The target is a protein-tyrosine-phosphatase from Actinomycetota.

Target sequence: MPISVLFVCMGNHCRSPAAQAVAQHEAAKQGFHHVVFDSAGTTGHHRGDHPHPLAAAEGARRGYRVNHIGRLIHPDDFARFDLIVAMDSYNIDDLRRLGGSIDQRGGFYRTVEPEQLQLLRRWDPYGMPGDEEIADPWGKGPAAYREMFDVIERCIPPMVEHLAWLMSETV

Starting nanobody, numbered sequentially along the chain: QLQLVESGGGLVQAGGSMRLSCAASGSIINSKMGWHRQAPGKQRELVAAIFMRGANYDDSVKGRFTISRDNTKNTVYLQMNSLKVEDTAVYYCARYEIFGEPEEYWGQGTQVTVSS

The predicted pose of the binder on its target:
């Protein structure tokens, strides 16, 4: 069974579509095919929208196809994805609130380990405890999007390598 | 059951070299491992960290210190070269879990003293 990974930010417009695109590219580059990536937002403000033009442009400059259409996270996502990867602590707080409510009522949460929810920057070799977030670039011009991609590109290759290793060790 | 045991510390003259070891009781391959140090009267500071093939260093030790790991021995090393008096500290091995809540596991530390 492939491992399923959902990237989450607030709008699913800048950070999480970029992370998804880089992860799809990196997994293909590493030859890791037992993985599926998607992304979603904790709010619906950009539901149905293409990624932010600056995210798409910077992605294209680096060779990524950033083309995910924004969507709101659905309660079923907490059952469908093995790993939910957020961009900052606000995303984590929102996800815990959304997932916790459903879990307490449905009872299926007991089969999902508490490690399902994680910050992307935990995989950044340069990231340290207390510095594990990816800043929202919205409204901040092209330099903020370059910085966003720099951080995402530090995180994703080690993350994909780690996931591939975990899949190779499970029997 | 998670135990981290540091060794290799001691007294060394400035300009010298020393290698610290950190033996873990369980597998370290899924963890970010790090070395921190605490000088007298100062806060504990991160010196070097490693995950998979990636390593990170504090600016004060870059080019002088090298972190490495041996997954078959569940051991992390800190090779310290060109030691300075200001490197004098208790050095702690730390383990950071990638998944779940951000938790840190610490060893008891090993003293490194650099004399002029």
């Amino acid at each position: 069974m492939p491992i399923s990974v959902l990237f989450v930010c607030m709008g699913n417009h800048c950070r999480s579509p970029a992370a998804q695109a880089v992860a799809q590219h990196e997994a293909a580059k590493q030859g890791f095919h037992h993985v599926v990536f998607d992304s979603a937002g904790t709010t619906g403000h950009h539901r149905g929208d293409h990624p932010h033009p600056l995210a798409a442009a910077e992605g294209a400059r680096r060779g990524y196809r950033v083309n995910h259409i924004g969507r709101l996270i659905h309660p079923d996502d907490f059952a469908r994805f093995d790993l939910i990867v957020a961009m900052d602590s606000y995303n984590i707080d929102d996800l815990r609130r959304l997932g916790g409510s459903i879990d307490q009522r449905g009872g299926f949460y007991r089969t999902v380990e508490p490690e399902q929810l994680q910050l992307l920057r935990r995989w950044d070799p340069y990231g340290m405890p207390g510095d594990e977030e990816i800043a929202d670039p919205w409204g901040k011009g092209p330099a903020a999007y370059r910085e966003m991609f720099d951080v995402i590109e530090r995180c994703i290759p080690p993350m994909v390598e780690h996931l591939a290793w975990l899949m190779s060790e499970t029997v | 059951q998670l135990q981290l045991v540091e060794s290799g510390g001691g007294l060394v003259q400035a300009g010298g070299s020393m290698r610290l070891s950190c033996a873990a009781s369980g597998s370290i391959i899924n963890s970010k491992m790090g070395w921190h140090r605490q000088a007298p009267g100062k806060q504990r500071e991160l010196v070097a960290a490693i995950f998979m093939r990636g390593a990170n260093y504090d600016d004060s030790v870059k080019g002088r210190f090298t972190i490495s790991r041996d997954n078959t021995k569940n051991t992390v090393y800190l090779q310290m070269n060109s030691l300075k008096v200001e490197d004098t500290a208790v050095y702690y091995c730390a383990r950071y879990e990638i998944f779940g809540e951000p938790e840190e596991y610490w060893g008891q530390g090993t003293q490194v003293t650099v004399s002029s």

All structures and binding outcomes here are computed predictions; none comes from an experiment.

## Variant 1

The binder changes K to N at position 32 in CDR1 and M to K at position 52 in CDR2. The starting design has no reliable pose, so neither old residue has assignable contacts. The variant scores below the start. Its placement is also uncertain, leaving no structural explanation.

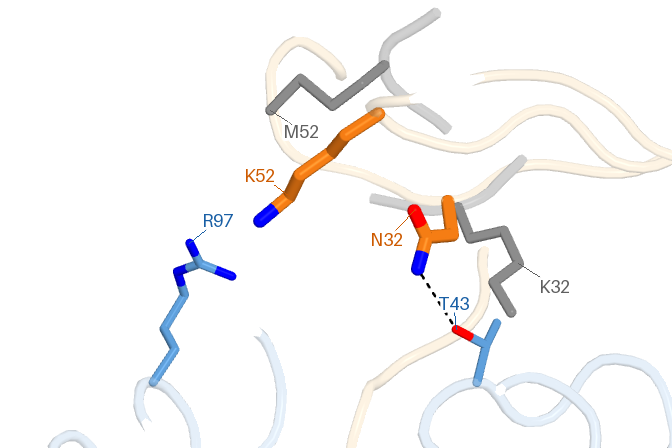
K to N at 32 and M to K at 52, old binder overlaid on the new pose, with old side chains gray, new ones orange and target T43 and R97 blue. Throughout, dashed lines are the polar contacts of just the one model drawn; some don't hold up in repeat predictions, and the text doesn't count them.

## Variant 2

Again from the start, whose contacts are unknown, the mutations are N to V at position 56 in CDR2 and I to V at position 98 in CDR3. Together they are expected to hurt. No dependable pose emerges, and their effects cannot be separated.

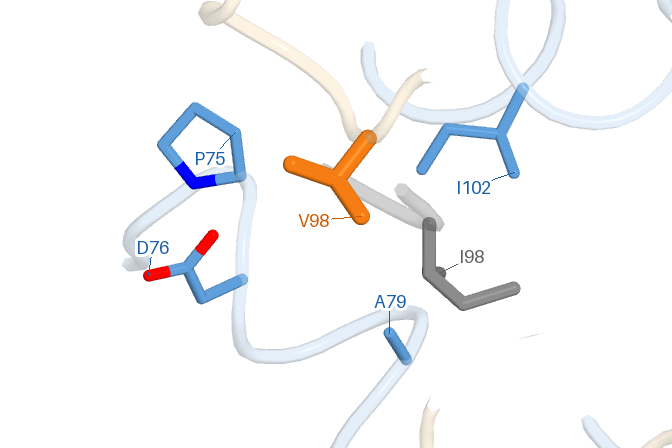
I to V at 98, overlaid on the new pose, with target P75, D76 and I102.

## Variant 3

CDR2 takes F to S at position 51 and N to I at position 56, neither with established partners. The pair is predicted to weaken binding. The binder still lacks a settled position, so the cause is unclear.

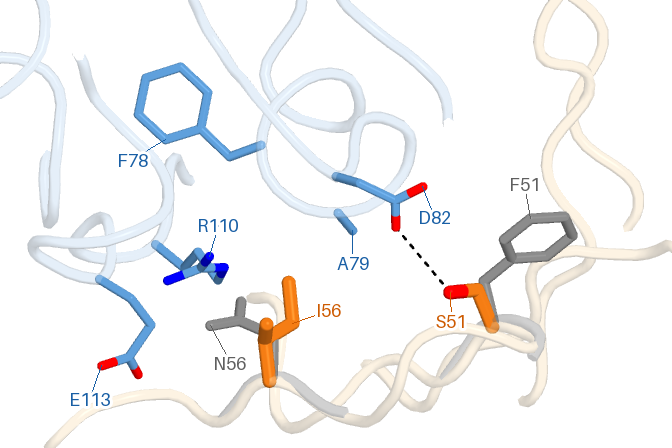
F to S at 51 and N to I at 56, overlaid on the new pose, with target F78 and R110.

## Variant 4

E to K at position 101 reverses the charge of a CDR3 residue with undetermined contacts. The modelled interaction gets weaker, and the structure is too uncertain to blame any particular charge pairing.

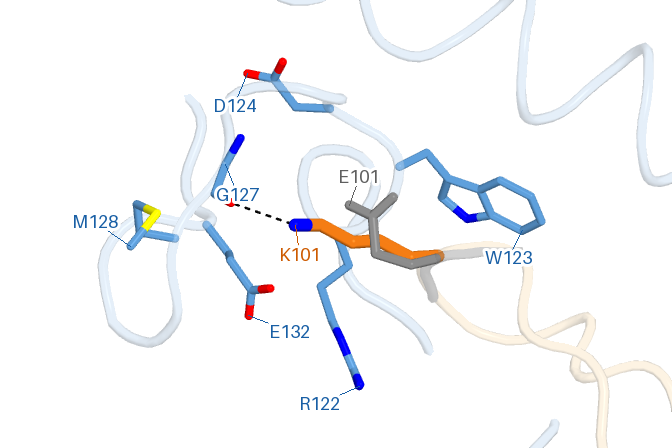
E to K at 101, overlaid on the new pose, with target R122, D124 and E132.

## Variant 5

N to M at position 30 in CDR1 accompanies I to D at position 98, both without known contacts. This variant scores below the start, which remains the running best. There is no trustworthy pose to interpret.

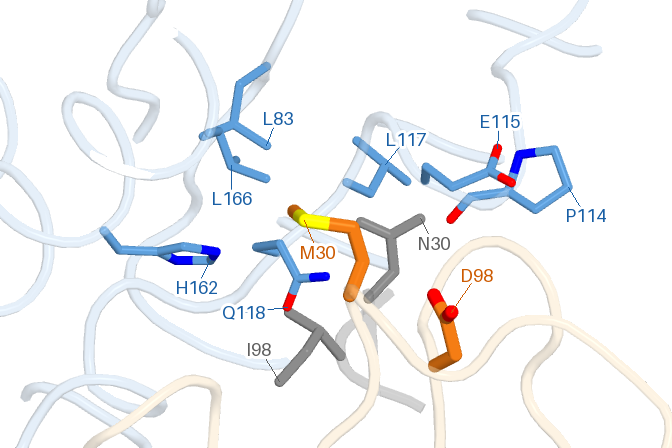
N to M at 30 and I to D at 98, overlaid on the new pose, with target Q118 and H162.

## Variant 6

E to M at position 104 replaces a CDR3 glutamate whose partners are unresolved. The mutation is predicted to strengthen binding greatly, and this becomes the running best. The binder now has a credible pose, with its M104 against target M128 and P129. That nonpolar loop patch probably suits methionine better than a charged group that is costly to bury.

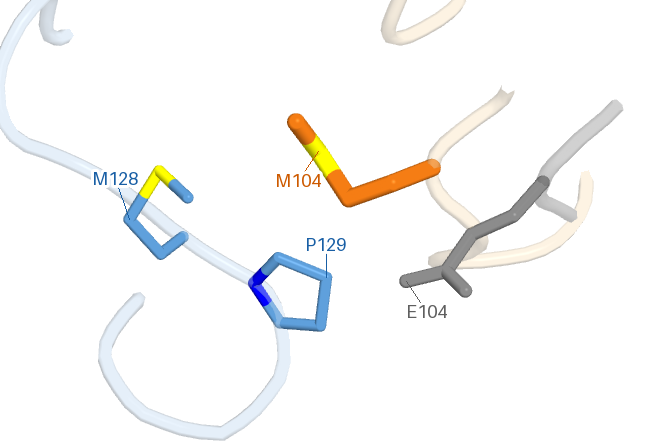
E to M at 104, with target M128 and P129.

## Variant 7

The mutations are N to D at position 30 and N to V at position 56. Binder N30 hydrogen-bonds to target H162, while N56 rests against target P125 and Y126. The modelled interaction gets much stronger, and both are carried forward.

D30 contacts target W165, and V56 keeps the proline and tyrosine neighbours. Binder Y57 gains a backbone hydrogen bond to target Y126, and binder I98 now touches target R122. Valine plausibly fits the nonpolar rings better, but neither mutation is tested alone.

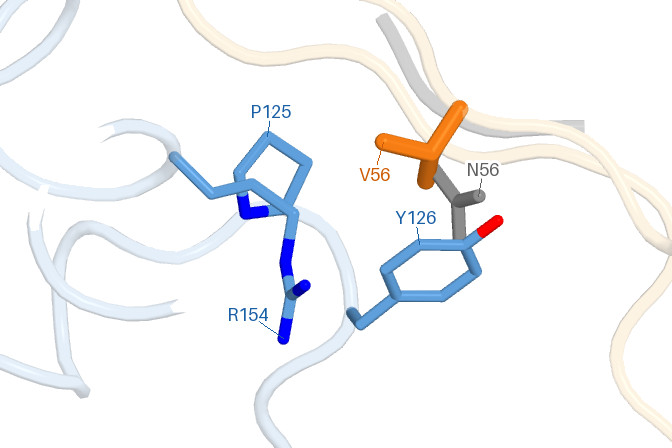
N to V at 56, with target P125, Y126 and R154.

## Variant 8

M to N at position 52 is paired with F to R at position 99. Binder M52 lies against target E161 and H162; F99 contacts target E115, Q118, W123, H162 and L166. The pair is predicted to diminish binding sharply, and the pose becomes unreliable. Polar replacements probably disrupt hydrophobic packing, though either could be responsible.

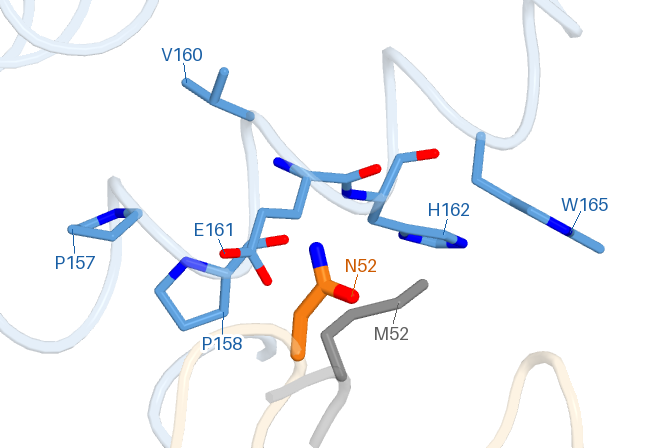
M to N at 52, overlaid on the earlier pose, with target E161, H162 and W165.

## Variant 9

CDR3 takes I to V at position 98 and G to E at position 100. I98 touches target R122, W123 and H162, and G100 makes a backbone hydrogen bond to that arginine. The variant scores far below the running best.

V98 contacts only target R122, through packing and a backbone hydrogen bond, and E100 finds no lasting partner. Binder F51 loses target H162 and binder Y96 loses target R122, although binder M104 gains target M128. A shorter side chain, the loss of glycine's flexibility, or both may shift the loop.

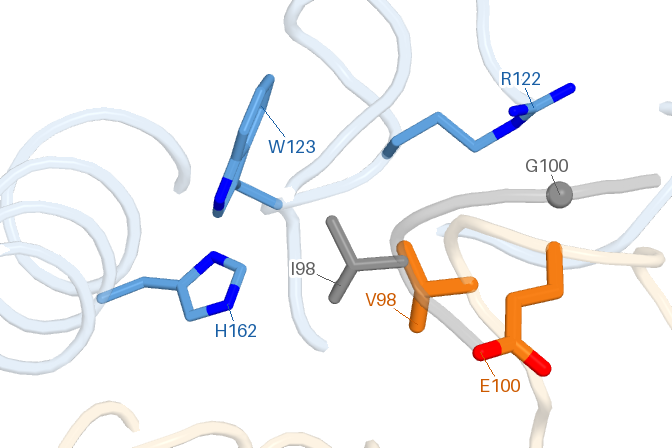
I to V at 98 and G to E at 100, with target R122, W123 and H162.

## Variant 10

R to S at position 53 replaces a CDR2 arginine that packs against target E161 and forms a salt bridge with it. The change is expected to help and joins the running best. S53 hydrogen-bonds to the same glutamate through both backbone and side chain. These compact bonds may cost less than immobilizing a long, flexible arginine.

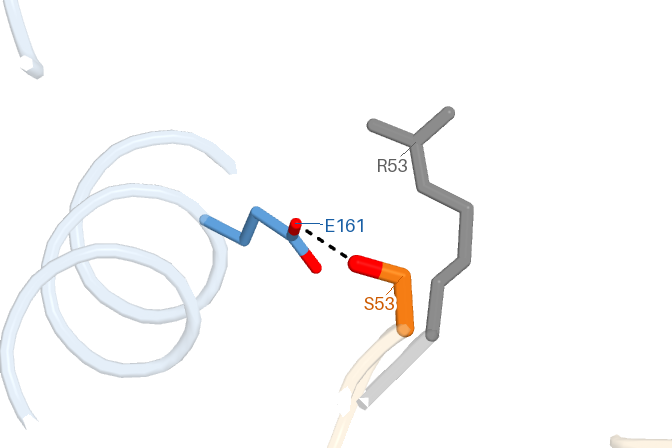
R to S at 53, with target E161.

## Variant 11

F to V at position 51 removes a ring nestled among target W123, P158 and H162. The modelled interaction gets far weaker, with no convincing pose left. Valine alone is probably too small to fill that space.

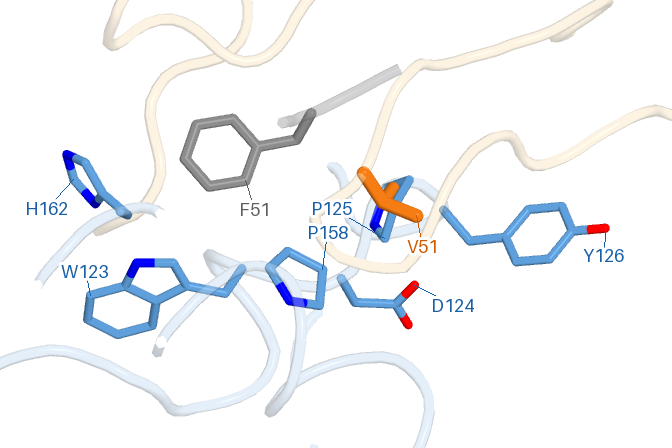
F to V at 51, overlaid on the earlier pose, with target W123, P158 and H162.

## Variant 12

K to S at position 32 replaces a lysine that hydrogen-bonds to the backbone of target R122, D124 and G127. This is predicted to weaken binding severely. The binder can no longer be placed reliably, perhaps because serine lacks the reach and charge to engage the loop's carbonyls.

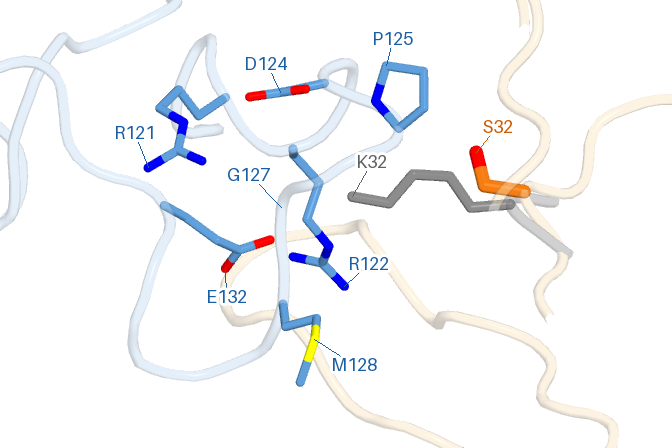
K to S at 32, overlaid on the earlier pose, with target R122, D124 and G127.

## Variant 13

F to I at position 51 revisits the ring touching target W123, P158 and H162. The result scores far below the running best, and its pose is uncertain. Hydrophobicity alone seems insufficient to replace phenylalanine's broad surface.

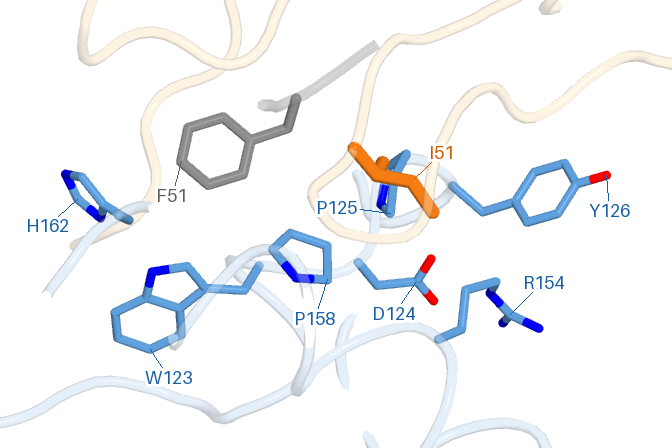
F to I at 51, overlaid on the earlier pose, with target W123, P158 and H162.

## Variant 14

F to V at position 51 comes with G to V at position 54, also in CDR2. F51 contacts target W123, P158 and H162, while G54 only grazes target P125. The combination is predicted to boost binding and becomes the running best.

V51 sits against target W123, P125 and P158, and V54 also meets that last proline. Binder D30 trades target W165 for a hydrogen bond to target H162, while binder M52 picks up the tryptophan. Binder K32 gains packing against target P125 but loses its bonds to target R122 and D124.

Only V54 distinguishes this from variant 11, so it accounts for the reversal, probably by supplying packing that the smaller V51 cannot.

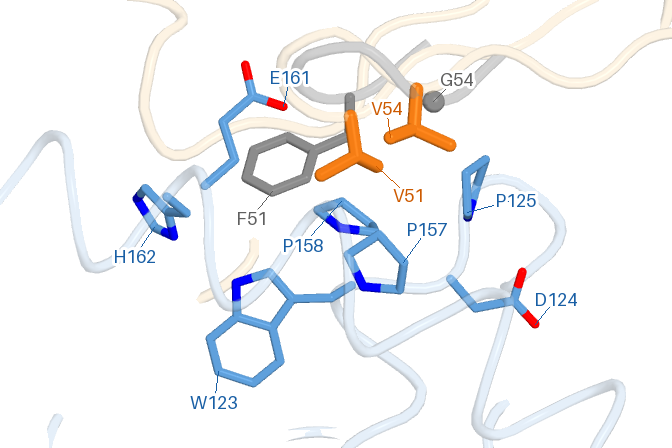
F to V at 51 and G to V at 54, with target W123, P125 and P158.

## Variant 15

Y to N at position 96 shortens a CDR3 residue that hydrogen-bonds to target R122 and E132 and lies against target R122, M128 and P129. Predicted binding is essentially unchanged, and the running best keeps Y96.

N96 retains the bond to target R122 and contact with target P129. Binder K32 regains bonds to the backbone of target R122 and D124, though close to that arginine's like charge. Binder I98 and G100 lose backbone bonds to target Q118 and R122, respectively. The gains and losses may cancel.

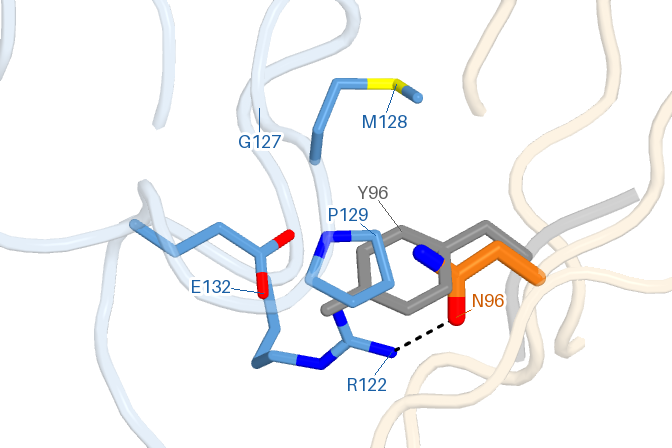
Y to N at 96, with target R122, P129 and E132.

## Final design

Variant 14 is the overall best, scoring far above the start with a confidently modelled interface. It carries D30, V51, S53, V54, V56 and M104.

Final sequence: QLQLVESGGGLVQAGGSMRLSCAASGSIIDSKMGWHRQAPGKQRELVAAIVMSVAVYDDSVKGRFTISRDNTKNTVYLQMNSLKVEDTAVYYCARYEIFGEPEMYWGQGTQVTVSS

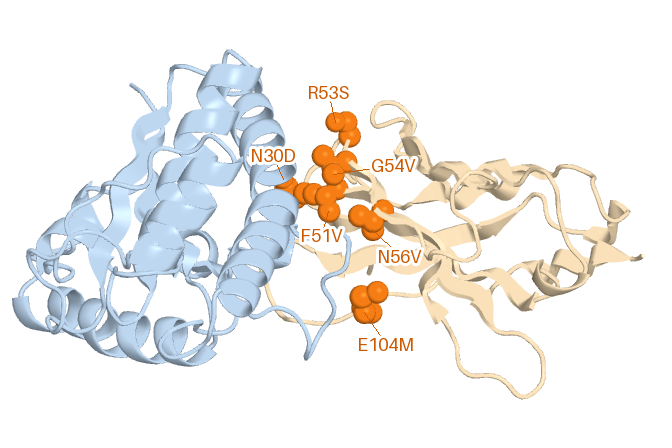
The final complex, target pale blue and binder pale orange, with side chains that differ from the start as orange spheres.

The predictions favor nonpolar side chains along the target's P125 to P129 loop: methionine rather than glutamate at binder position 104, and valine at 56, whose benefit is seen together with D30. Binder K32 supplies a long, positive donor to that loop's backbone.

Around target W123, P158 and H162, they favor hydrophobic bulk from binder F51 or, better, V51 with V54. Beside target E161, serine at binder position 53 is preferred to arginine. Binder position 96 tolerates tyrosine or asparagine.

The predictions argue against shrinking binder position 51 alone or shortening K32. They also favor keeping the binder's hydrophobic M52, I98 and F99 and its flexible G100, although that evidence comes only from paired mutations.